The target was a DUF397 domain-containing protein from Nocardia.

Target sequence: MAVYDVPASNGKKRENRFAFRHSGKVYSIPKTPYLSGKASKFIKDNQEDTSHANLTRGIIEIECPTAADAVWEMDDEQIVNIAEAWFEASGFSAGESEGSSDS

Starting antibody Fv, numbered sequentially along each chain: VH: QVQLQESGPGLVKPSETLSLTCTVSGFLDLFDAFSWIRQPPGKGLEWIGYISLNGKTRFHSPLKSRVTISVDTSKNQFSLKLSSVTAADTAVYYCAKSGWIFLRNRYGSRGFDYWGQGTLVTVSS VL: DIQMTQSPSSLSASVGDRVTITCRASENIYDNLAWYQQKQGKAPKLLLYAADNLEDGVPSRFSGSGSGTDYTLTISSLQPEDFATYFCQHGDFRGFTFGQGTKLEIK

The two are predicted to dock like this:
């Protein structure tokens, strides 16, 4: 039986990750365009009914399970600051392939 | 629910600074964007800029050099200052709130779901 | 800066008509588009967000469609209270842009 080997995600490349430090330890998650299917499903299921701090904690926990204790030790302001830095690092650049051919 | 109310002078002299305050009540998410939006009489809507409760700001590029937006989190207030006004700055000024959502793995606006009533500011001698 | 172009700038229609308003973005906006209704003398009211999600309390005759750069607001059967100005709007953390508006008038 032939098995198709799924290529590694572009979200695993270092340039497509966002890193942060808490209590001496470094954690990383994919930049937002490279979120996993589990994170995308979590967002779809929760984003209308959950504060952005708690949504962010859930996303980080899915993408970086070793950060679970850290995100629940941090207060909402710390988490929002991480989310804003994450969004800025994930910024939209000209020439991304999604929809760029519409014109 | 969230309520917004603009306050400030309705008349400002040319070359002076237009100054408005928006008071926010109700449940607040620290990440929400609080915008100033204006509408000259009979014209369309123009976004001026936003601030988040953690102090992050963004501005409409043509206005950026004249605009300051700030927040006082102890009072749940944010303010607009627009310097060097002319008659072209006469408009109804709104404050409005938007949240954020992920769509297609991009973070974008949920839309302005809460608006103040608006306040007319006239720039006249 | 992202630019939003609405079409048409005005239209006349009768009660019961199906009306369509379009909005074109200068680049892919990934469905981050909202539609607003504004009656004279009032603040705008959010109708749809995320291109096709109906805001709570908005009648189901309003619907949205589109993707990429091209988006459409449809009113399936126009009612007397629908005569207003309509705006599309894109926004992300970099800022917000409104279309120039479409005035919908009674024929």
């Amino acid at each position: 039986m032939a098995v198709y080997d799924v290529p590694a995600s572009n979200g695993k490349k270092r340039e497509n990750r966002f890193a942060f430090r808490h209590s001496g330890k470094v954690y990383s998650i994919p930049k937002t365009p490279y979120l996993s299917g589990k994170a995308s499903k979590f967002i779809k299921d929760n984003q209308e009914d959950t504060s952005h701090a708690n949504l962010t904690r859930g996303i980080i926990e899915i993408e970086c399970p070793t950060a679970a204790d850290a995100v629940w030790e941090m207060d909402d302001e710390q988490i929002v600051n991480i989310a804003e830095a994450w969004f800025e690092a994930s910024g939209f650049s000209a020439g991304e392939s999604e929809g760029s051919s519409d014109s | 629910q969230v309520q917004l109310q603009e306050s400030g002078p309705g008349l400002v002299k040319p070359s002076e600074t237009l100054s408005l305050t928006c008071t926010v009540s109700g449940f607040l998410d620290l990440f929400d964007a609080f915008s100033w939006i204006r509408q000259p009489p009979g014209k369309g809507l123009e976004w001026i800029g936003y601030i988040s409760l953690n102090g992050k700001t963004r501005f409409h590029s043509p206005l950026k050099s004249r605009v300051t937006i700030s927040v006082d989190t102890s009072k749940n207030q944010f303010s607009l200052k627009l310097s060097s006004v002319t008659a072209a700055d006469t408009a109804v000024y709104y404050c409005a709130k938007s949240g954020w959502i992920f769509l297609r793995n991009r973070y974008g606006s949920r839309g302005f779901d809460y608006w103040g009533q608006g306040t007319l500011v006239t720039v006249s001698s | 800066d992202i630019q939003m172009t609405q079409s048409p700038s005005s239209l006349s229609a009768s009660v019961g008509d199906r009306v369509t308003i379009t909005c074109r973005a200068s680049e892919n906006i990934y469905d981050n588009l909202a539609w607003y209704q504004q009656k004279q003398g009032k603040a705008p009211k959010l109708l749809l967000y995320a291109a096709d999600n109906l805001e709570d309390g908005v009648p189901s005759r309003f619907s949205g469609s589109g993707s990429g750069t091209d988006y459409t607001l449809t009113i399936s059967s126009l009612q007397p209270e629908d005569f207003a100005t309509y705006f599309c709007q894109h926004g992300d953390f970099r800022g917000f842009t409104f279309g120039q508006g479409t005035k919908l008038e009674i024929k």

All structures and binding changes described here were computed predictions, not measurements.

## Step 1: Heavy-chain 29

With tyrosine in place of heavy-chain Asp29, the binder's predicted hold on the target was weaker. This CDR-H1 aspartate had packed against target His52 and hydrogen-bonded to it, including to its backbone. The variant could not be placed confidently, but a bulky ring may have been a poor replacement for a compact hydrogen-bond acceptor.

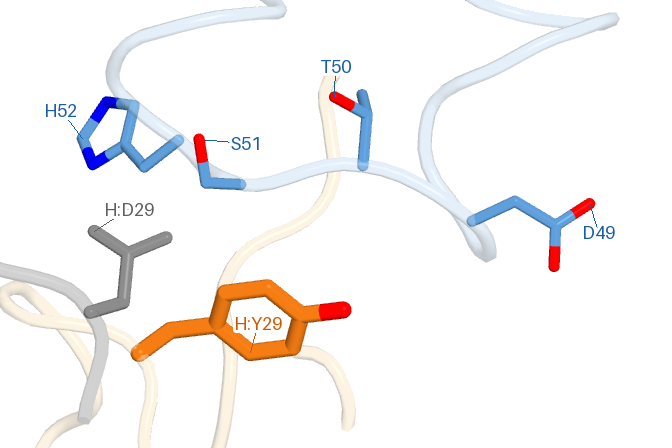
Tyrosine (orange) in place of heavy-chain Asp29 (gray), with target Asp49, Thr50, Ser51 and His52 (blue). These views use one predicted model apiece and draw its polar contacts as dashes; the text counts only contacts that most of the models share.

## Step 2: Heavy-chain 31

Histidine in place of heavy-chain Phe31 seemingly gave a lower predicted affinity than that of the current lead, still the starting design. The phenyl ring had rested on target His52, Val80, Glu84 and Phe87. No reliable arrangement emerged for the variant, though a smaller, more polar ring plausibly suited this partly hydrophobic helical surface less well.

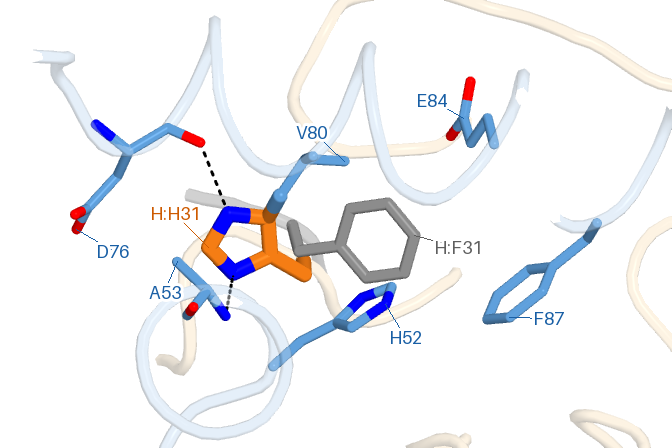
Histidine in place of heavy-chain Phe31, with target His52, Val80, Glu84 and Phe87.

## Step 3: Heavy-chain 33 and 102

Arginine in place of heavy-chain Ala33 was evaluated with tryptophan in place of heavy-chain Phe102. This binder was predicted to bind far more strongly and became the current lead.

Alanine had made no steady contact, whereas arginine formed a salt bridge with target Glu84. As the binder shifted, heavy-chain Lys56 also paired with Glu84, and heavy-chain Asn54 lost its hydrogen bond to that residue. In CDR-H3, tryptophan kept the backbone hydrogen bond to target Gln47 and the packing against Thr32, Leu35, Ile43, Ile59, Trp86 and Phe87. Charge pairing and fuller occupation of this hydrophobic pocket could both have helped, but this step could not separate them.

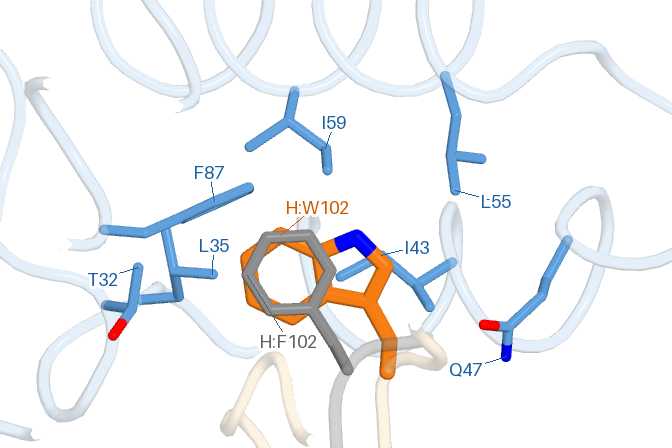
Tryptophan in place of heavy-chain Phe102, with target Thr32, Leu35, Ile43, Gln47, Ile59 and Phe87.

## Step 4: Heavy-chain 33, 56 and 59

This variant carried tryptophan in place of Arg33, glutamine in place of Lys56 and leucine in place of Phe59, all heavy-chain residues; predicted affinity decreased. Both salt bridges to target Glu84 disappeared, although Gln56 still packed against it. Neither Trp33 nor either residue at 59 made steady contact. The binder moved, and heavy-chain Arg58 paired with target Glu88, but this apparently did not offset the loss of positive charge around Glu84 and of some contacts with His52.

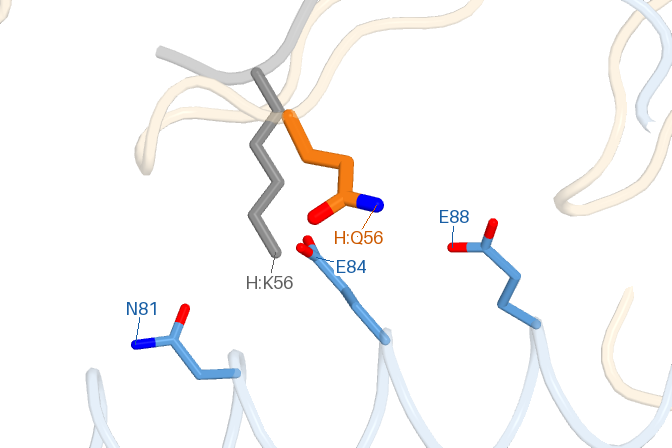
Glutamine in place of heavy-chain Lys56, with target Asn81, Glu84 and Glu88.

## Step 5: Heavy-chain 101 and light-chain 94

Binding was examined with threonine in place of heavy-chain Ile101 and asparagine in place of light-chain Arg94, and the prediction was a loss relative to the current lead. Threonine exchanged packing on target Gln47 for a hydrogen bond. Arginine had lain against target Glu96, while asparagine only grazed Ser93, Ala94 and Gly95. Either loss of packing might have outweighed the new bond.

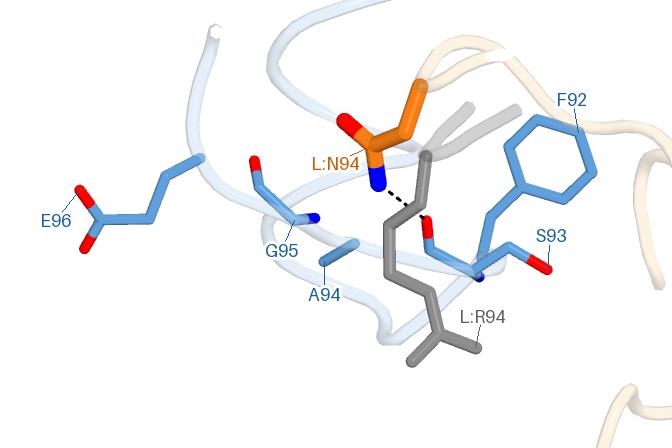
Asparagine in place of light-chain Arg94, with target Ser93, Ala94, Gly95 and Glu96.

## Step 6: Heavy-chain 30

With serine in place of heavy-chain Leu30, predicted binding went up, and the variant became the current lead. Leucine had packed against target Asp76, an awkward partner for a hydrocarbon side chain. Serine only brushed Ala53, Asp76 and Val80. The binder resettled, bringing heavy-chain Asn105 onto target Leu35 and light-chain Phe93 onto target Phe92, which light-chain Tyr30 left. The benefit probably came from easing a mismatch and allowing a better fit elsewhere.

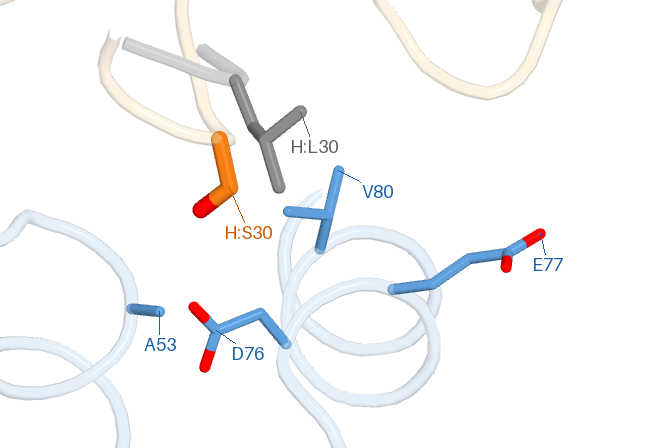
Serine in place of heavy-chain Leu30, with target Ala53, Asp76, Glu77 and Val80.

## Step 7: Heavy-chain 107

In the variant with tryptophan in place of heavy-chain Tyr107, the modelled hold on the target was far weaker. Tyrosine had hydrogen-bonded to target His52 and packed on His52 and Phe87. Tryptophan lay against His52 and Leu55, without the bond. The larger ring seemed to disturb the rest of CDR-H3: as the binder shifted, Trp102 lost target Phe87, and Asn105 lost target Leu35 and Ser40.

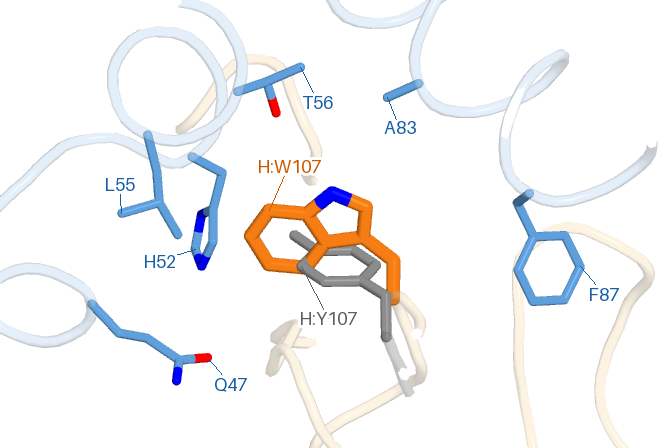
Tryptophan in place of heavy-chain Tyr107, with target His52, Leu55 and Phe87.

## Step 8: Heavy-chain 29 and 107, light-chain 93

With leucine in place of heavy-chain Asp29, isoleucine in place of heavy-chain Tyr107 and tyrosine in place of light-chain Phe93, computed affinity appeared far lower than the current lead's. Asp29 and Tyr107 had each hydrogen-bonded to target His52, which aliphatic side chains cannot do. Phe93 had packed on target Glu84, Phe87 and Phe92. The modelled complex was too uncertain to reveal new contacts or apportion the loss.

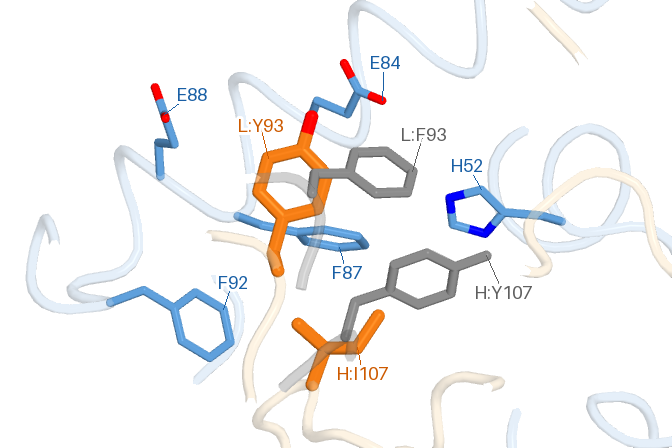
Tyrosine in place of light-chain Phe93 and isoleucine in place of heavy-chain Tyr107, with target His52, Glu84, Phe87 and Phe92.

## Step 9: Heavy-chain 29, 33 and 107

Isoleucine in place of Asp29, leucine in place of Arg33 and phenylalanine in place of Tyr107 were evaluated together on the heavy chain. This binder was predicted to bind far more weakly. Its position on the target was again unresolved. The substitutions removed the polar groups that had engaged target His52 and Glu84, suggesting that hydrophobic bulk could not stand in for them.

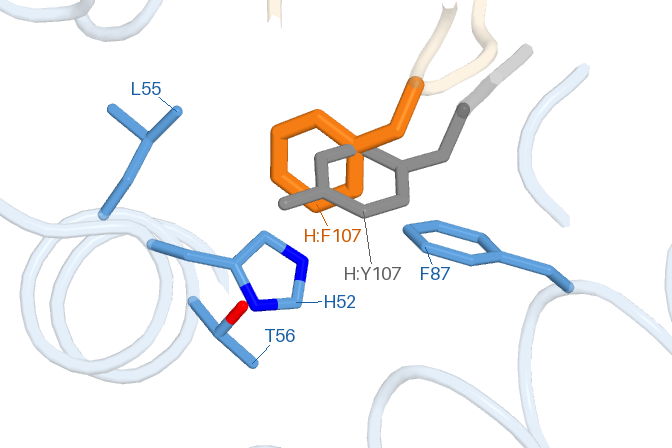
Phenylalanine in place of heavy-chain Tyr107, with target His52, Leu55, Thr56 and Phe87.

## Step 10: Heavy-chain 31

The next variant had glutamate in place of heavy-chain Phe31; predicted affinity decreased sharply. Phenylalanine had covered target His52, Ala53, Val80 and Ala83, whereas glutamate kept only His52. The binder shifted and gained hydrogen bonds elsewhere, but heavy-chain Asp29 lost its bond to the His52 backbone. Together with step 2, this suggested that the patch needed a nonpolar partner.

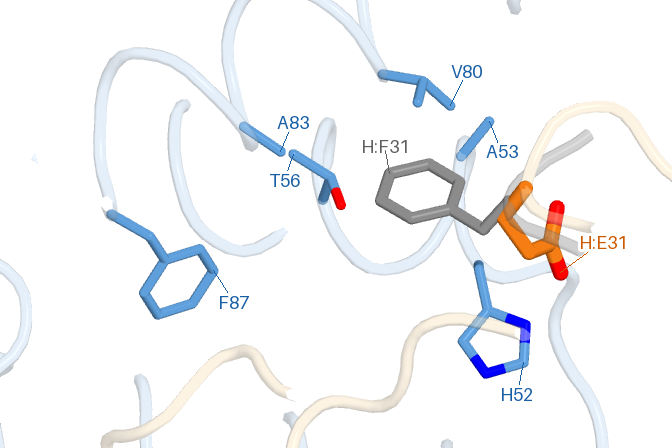
Glutamate in place of heavy-chain Phe31, with target His52, Ala53, Val80 and Ala83.

## Step 11: Heavy-chain 107 and light-chain 94

For phenylalanine in place of heavy-chain Tyr107 with tyrosine in place of light-chain Arg94, the computed result was a loss in binding. Phenylalanine preserved the packing on target His52 and Phe87 but lacked the hydroxyl to bond with His52. At light-chain 94, contact with target Phe92 gave way to packing on Glu88 and Glu96 and a hydrogen bond to Glu88. The missing hydroxyl was a plausible cause, though it was not tested alone.

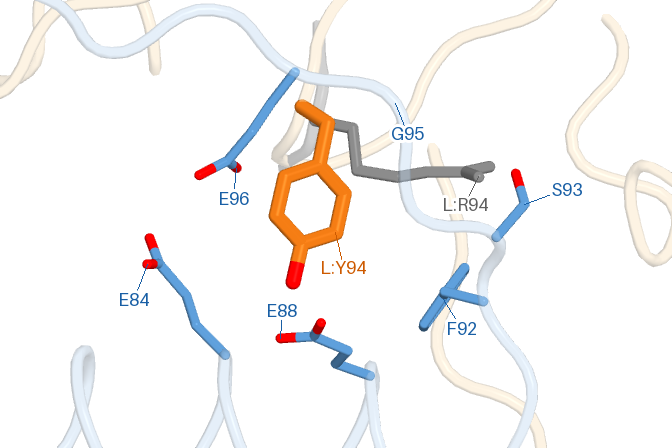
Tyrosine in place of light-chain Arg94, with target Glu88, Phe92 and Glu96.

## Step 12: Heavy-chain 104 and 108, light-chain 30

With glycine in place of heavy-chain Arg104, leucine in place of heavy-chain Gly108 and methionine in place of light-chain Tyr30, predicted binding went up. All were carried forward as the current lead.

Direct contacts did not explain the gain. Neither heavy-chain position touched the target steadily before or after, and light-chain 30 merely traded a glancing contact with target Ser93 for one with Gly91. The binder did shift, however, letting heavy-chain Ser30 pack against and hydrogen-bond to target Asp76, and heavy-chain Lys56 bond to target Asn81. Altered loop shape may have been responsible.

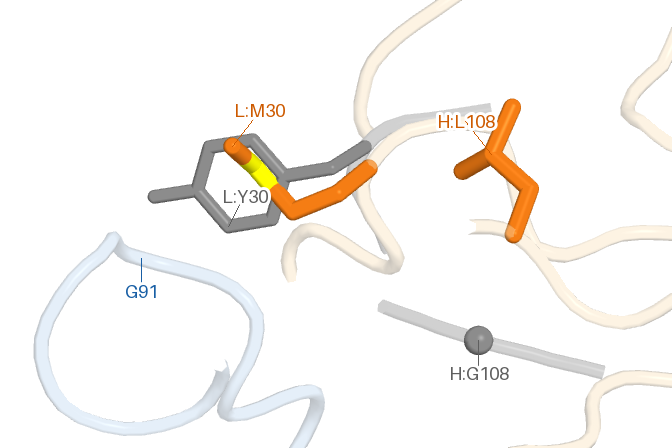
Methionine in place of light-chain Tyr30 and leucine in place of heavy-chain Gly108, with target Gly91 and the old binder laid onto the new pose.

## Step 13: Heavy-chain 102

With phenylalanine in place of heavy-chain Trp102, the binder's predicted hold was far weaker. The smaller ring kept target Ile43, Ile59, Phe87 and the backbone bond to Gln47, and touched Leu55, but no longer packed on Thr32, Leu35, Gln47 or Trp86. Heavy-chain Ser30 also lost its bond to target Asp76. This reversal isolated a substitution from step 3 and showed that tryptophan mattered in the current lead, probably by spanning the pocket more fully.

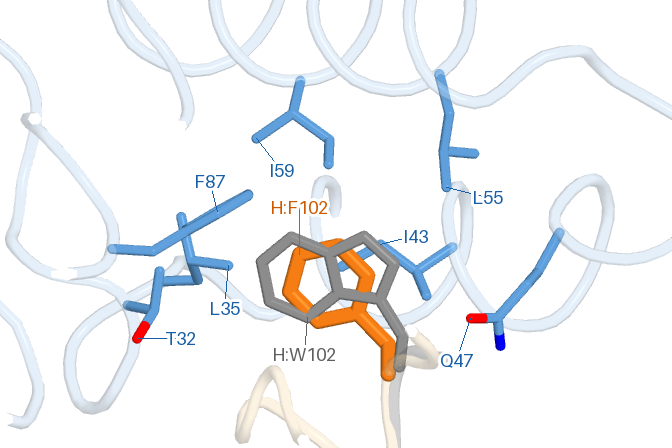
Phenylalanine in place of heavy-chain Trp102, with target Thr32, Leu35, Ile43, Leu55, Ile59 and Phe87.

## Step 14: Heavy-chain 102 and 105, light-chain 92

Phenylalanine in place of heavy-chain Trp102, arginine in place of heavy-chain Asn105 and serine in place of light-chain Asp92 seemingly lowered the expected affinity. Phenylalanine lost the same contacts as before, and serine gave up aspartate's packing on target Phe92. Arginine retained asparagine's contacts with target Leu35 and Ser40, adding packing on Pro33 and a bond to the Leu35 backbone. These additions may have softened the loss, which was smaller than in step 13.

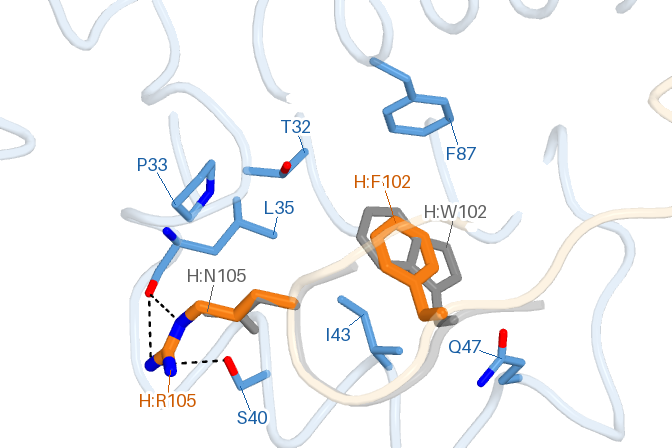
Phenylalanine in place of heavy-chain Trp102 and arginine in place of heavy-chain Asn105, with target Pro33, Leu35, Ser40, Ile43 and Phe87.

## Step 15: Heavy-chain 58 and 100, light-chain 94

Lysine in place of heavy-chain Arg58, arginine in place of heavy-chain Trp100 and glutamate in place of light-chain Arg94 were evaluated together. This binder was predicted to bind more weakly. In a shifted complex, lysine gained a bond to the backbone of target Gly99, while position 100 still only skimmed target His52. Arg94 had grazed target Ser93, but glutamate lay against target Glu96, where repulsion between like charges could have contributed to the loss.

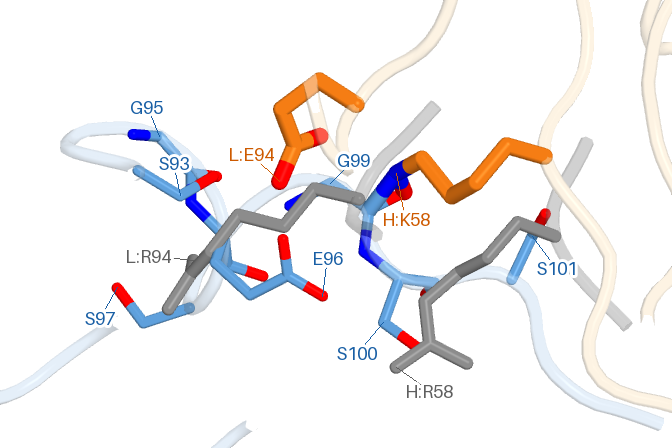
Glutamate in place of light-chain Arg94 and lysine in place of heavy-chain Arg58, with target Ser93, Glu96 and Gly99.

## Step 16: Heavy-chain 54, 100 and 105

This heavy-chain variant had arginine in place of Asn54, tyrosine in place of Trp100 and histidine in place of Asn105; modelled affinity decreased. Arginine packed on target Glu77 as asparagine had, without forming a salt bridge, and position 100 gained a backbone bond to target His52. Histidine touched target Pro33 and Leu35 but lost the hydrogen bond to Ser40. That loss, or the accompanying shift of the binder, may have outweighed the gains.

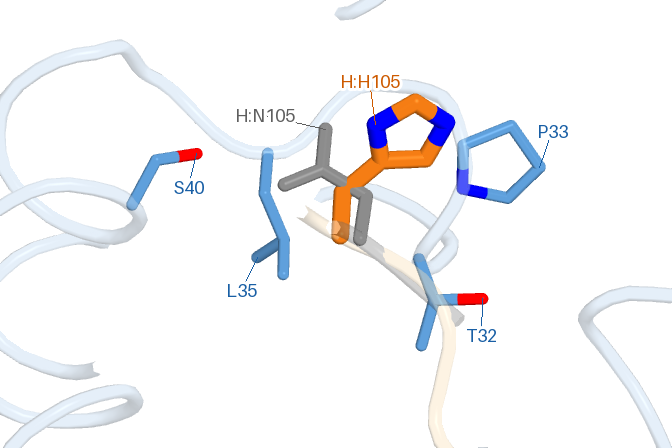
Histidine in place of heavy-chain Asn105, with target Thr32, Pro33, Leu35 and Ser40.

## Step 17: Light-chain 32 and 94

Binding was examined with serine in place of light-chain Asn32 and leucine in place of light-chain Arg94, and the prediction was approximate parity with the current lead, which was retained. Serine dropped a faint contact with target Phe92, and leucine brushed target Ser93 much as arginine had. Both positions appeared peripheral in this design.

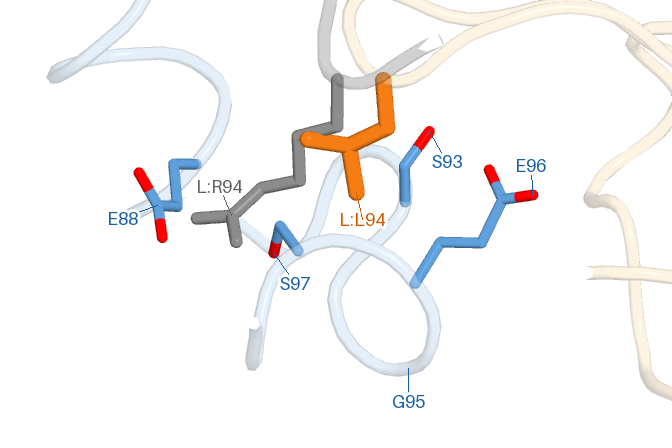
Leucine in place of light-chain Arg94, with target Glu88, Ser93, Gly95 and Glu96.

## The final design

The best design was that of step 12, with heavy-chain Ser30, Arg33, Trp102, Gly104 and Leu108 and light-chain Met30. It had a confidently modelled interface and was predicted to bind far more strongly than the starting design.

Final sequence: VH: QVQLQESGPGLVKPSETLSLTCTVSGFLDSFDRFSWIRQPPGKGLEWIGYISLNGKTRFHSPLKSRVTISVDTSKNQFSLKLSSVTAADTAVYYCAKSGWIWLGNRYLSRGFDYWGQGTLVTVSS VL: DIQMTQSPSSLSASVGDRVTITCRASENIMDNLAWYQQKQGKAPKLLLYAADNLEDGVPSRFSGSGSGTDYTLTISSLQPEDFATYFCQHGDFRGFTFGQGTKLEIK

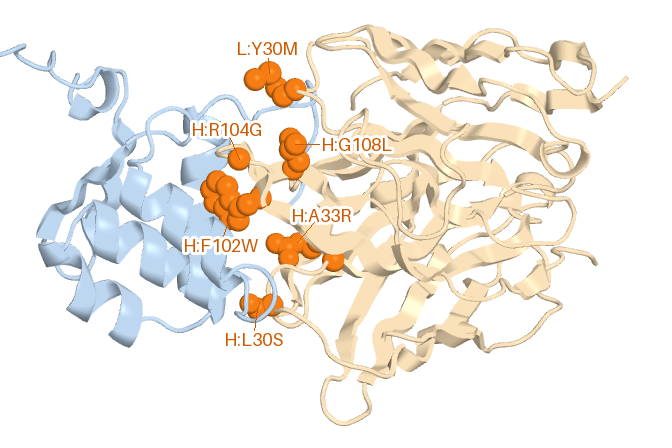
The final complex, with the target in pale blue, the binder in pale orange and the side chains that differ from the start as orange spheres.

The predictions favored an interface carried mainly by the heavy chain. They called for tryptophan at 102 in the pocket lined by target Leu35, Ile43, Ile59, Trp86 and Phe87, and a nonpolar ring at 31 over Ala53, Val80 and Ala83. Target His52 was best served by hydrogen bonds from Asp29 and Tyr107, and the acidic Glu84 by positive charges at 33 and 56. Small, polar Ser30 suited target Asp76, and a hydrogen-bonding side chain at 105 appeared to suit Ser40. Light-chain Asp92 and Phe93 added packing on target Phe92 and Phe87, respectively.

The predictions disfavored a smaller ring at heavy-chain 102, a larger one at 107, polar or charged residues at 31, and the loss of polar partners for target His52 and Glu84. Less certainly, they also argued against an acidic residue at light-chain 94, beside target Glu96.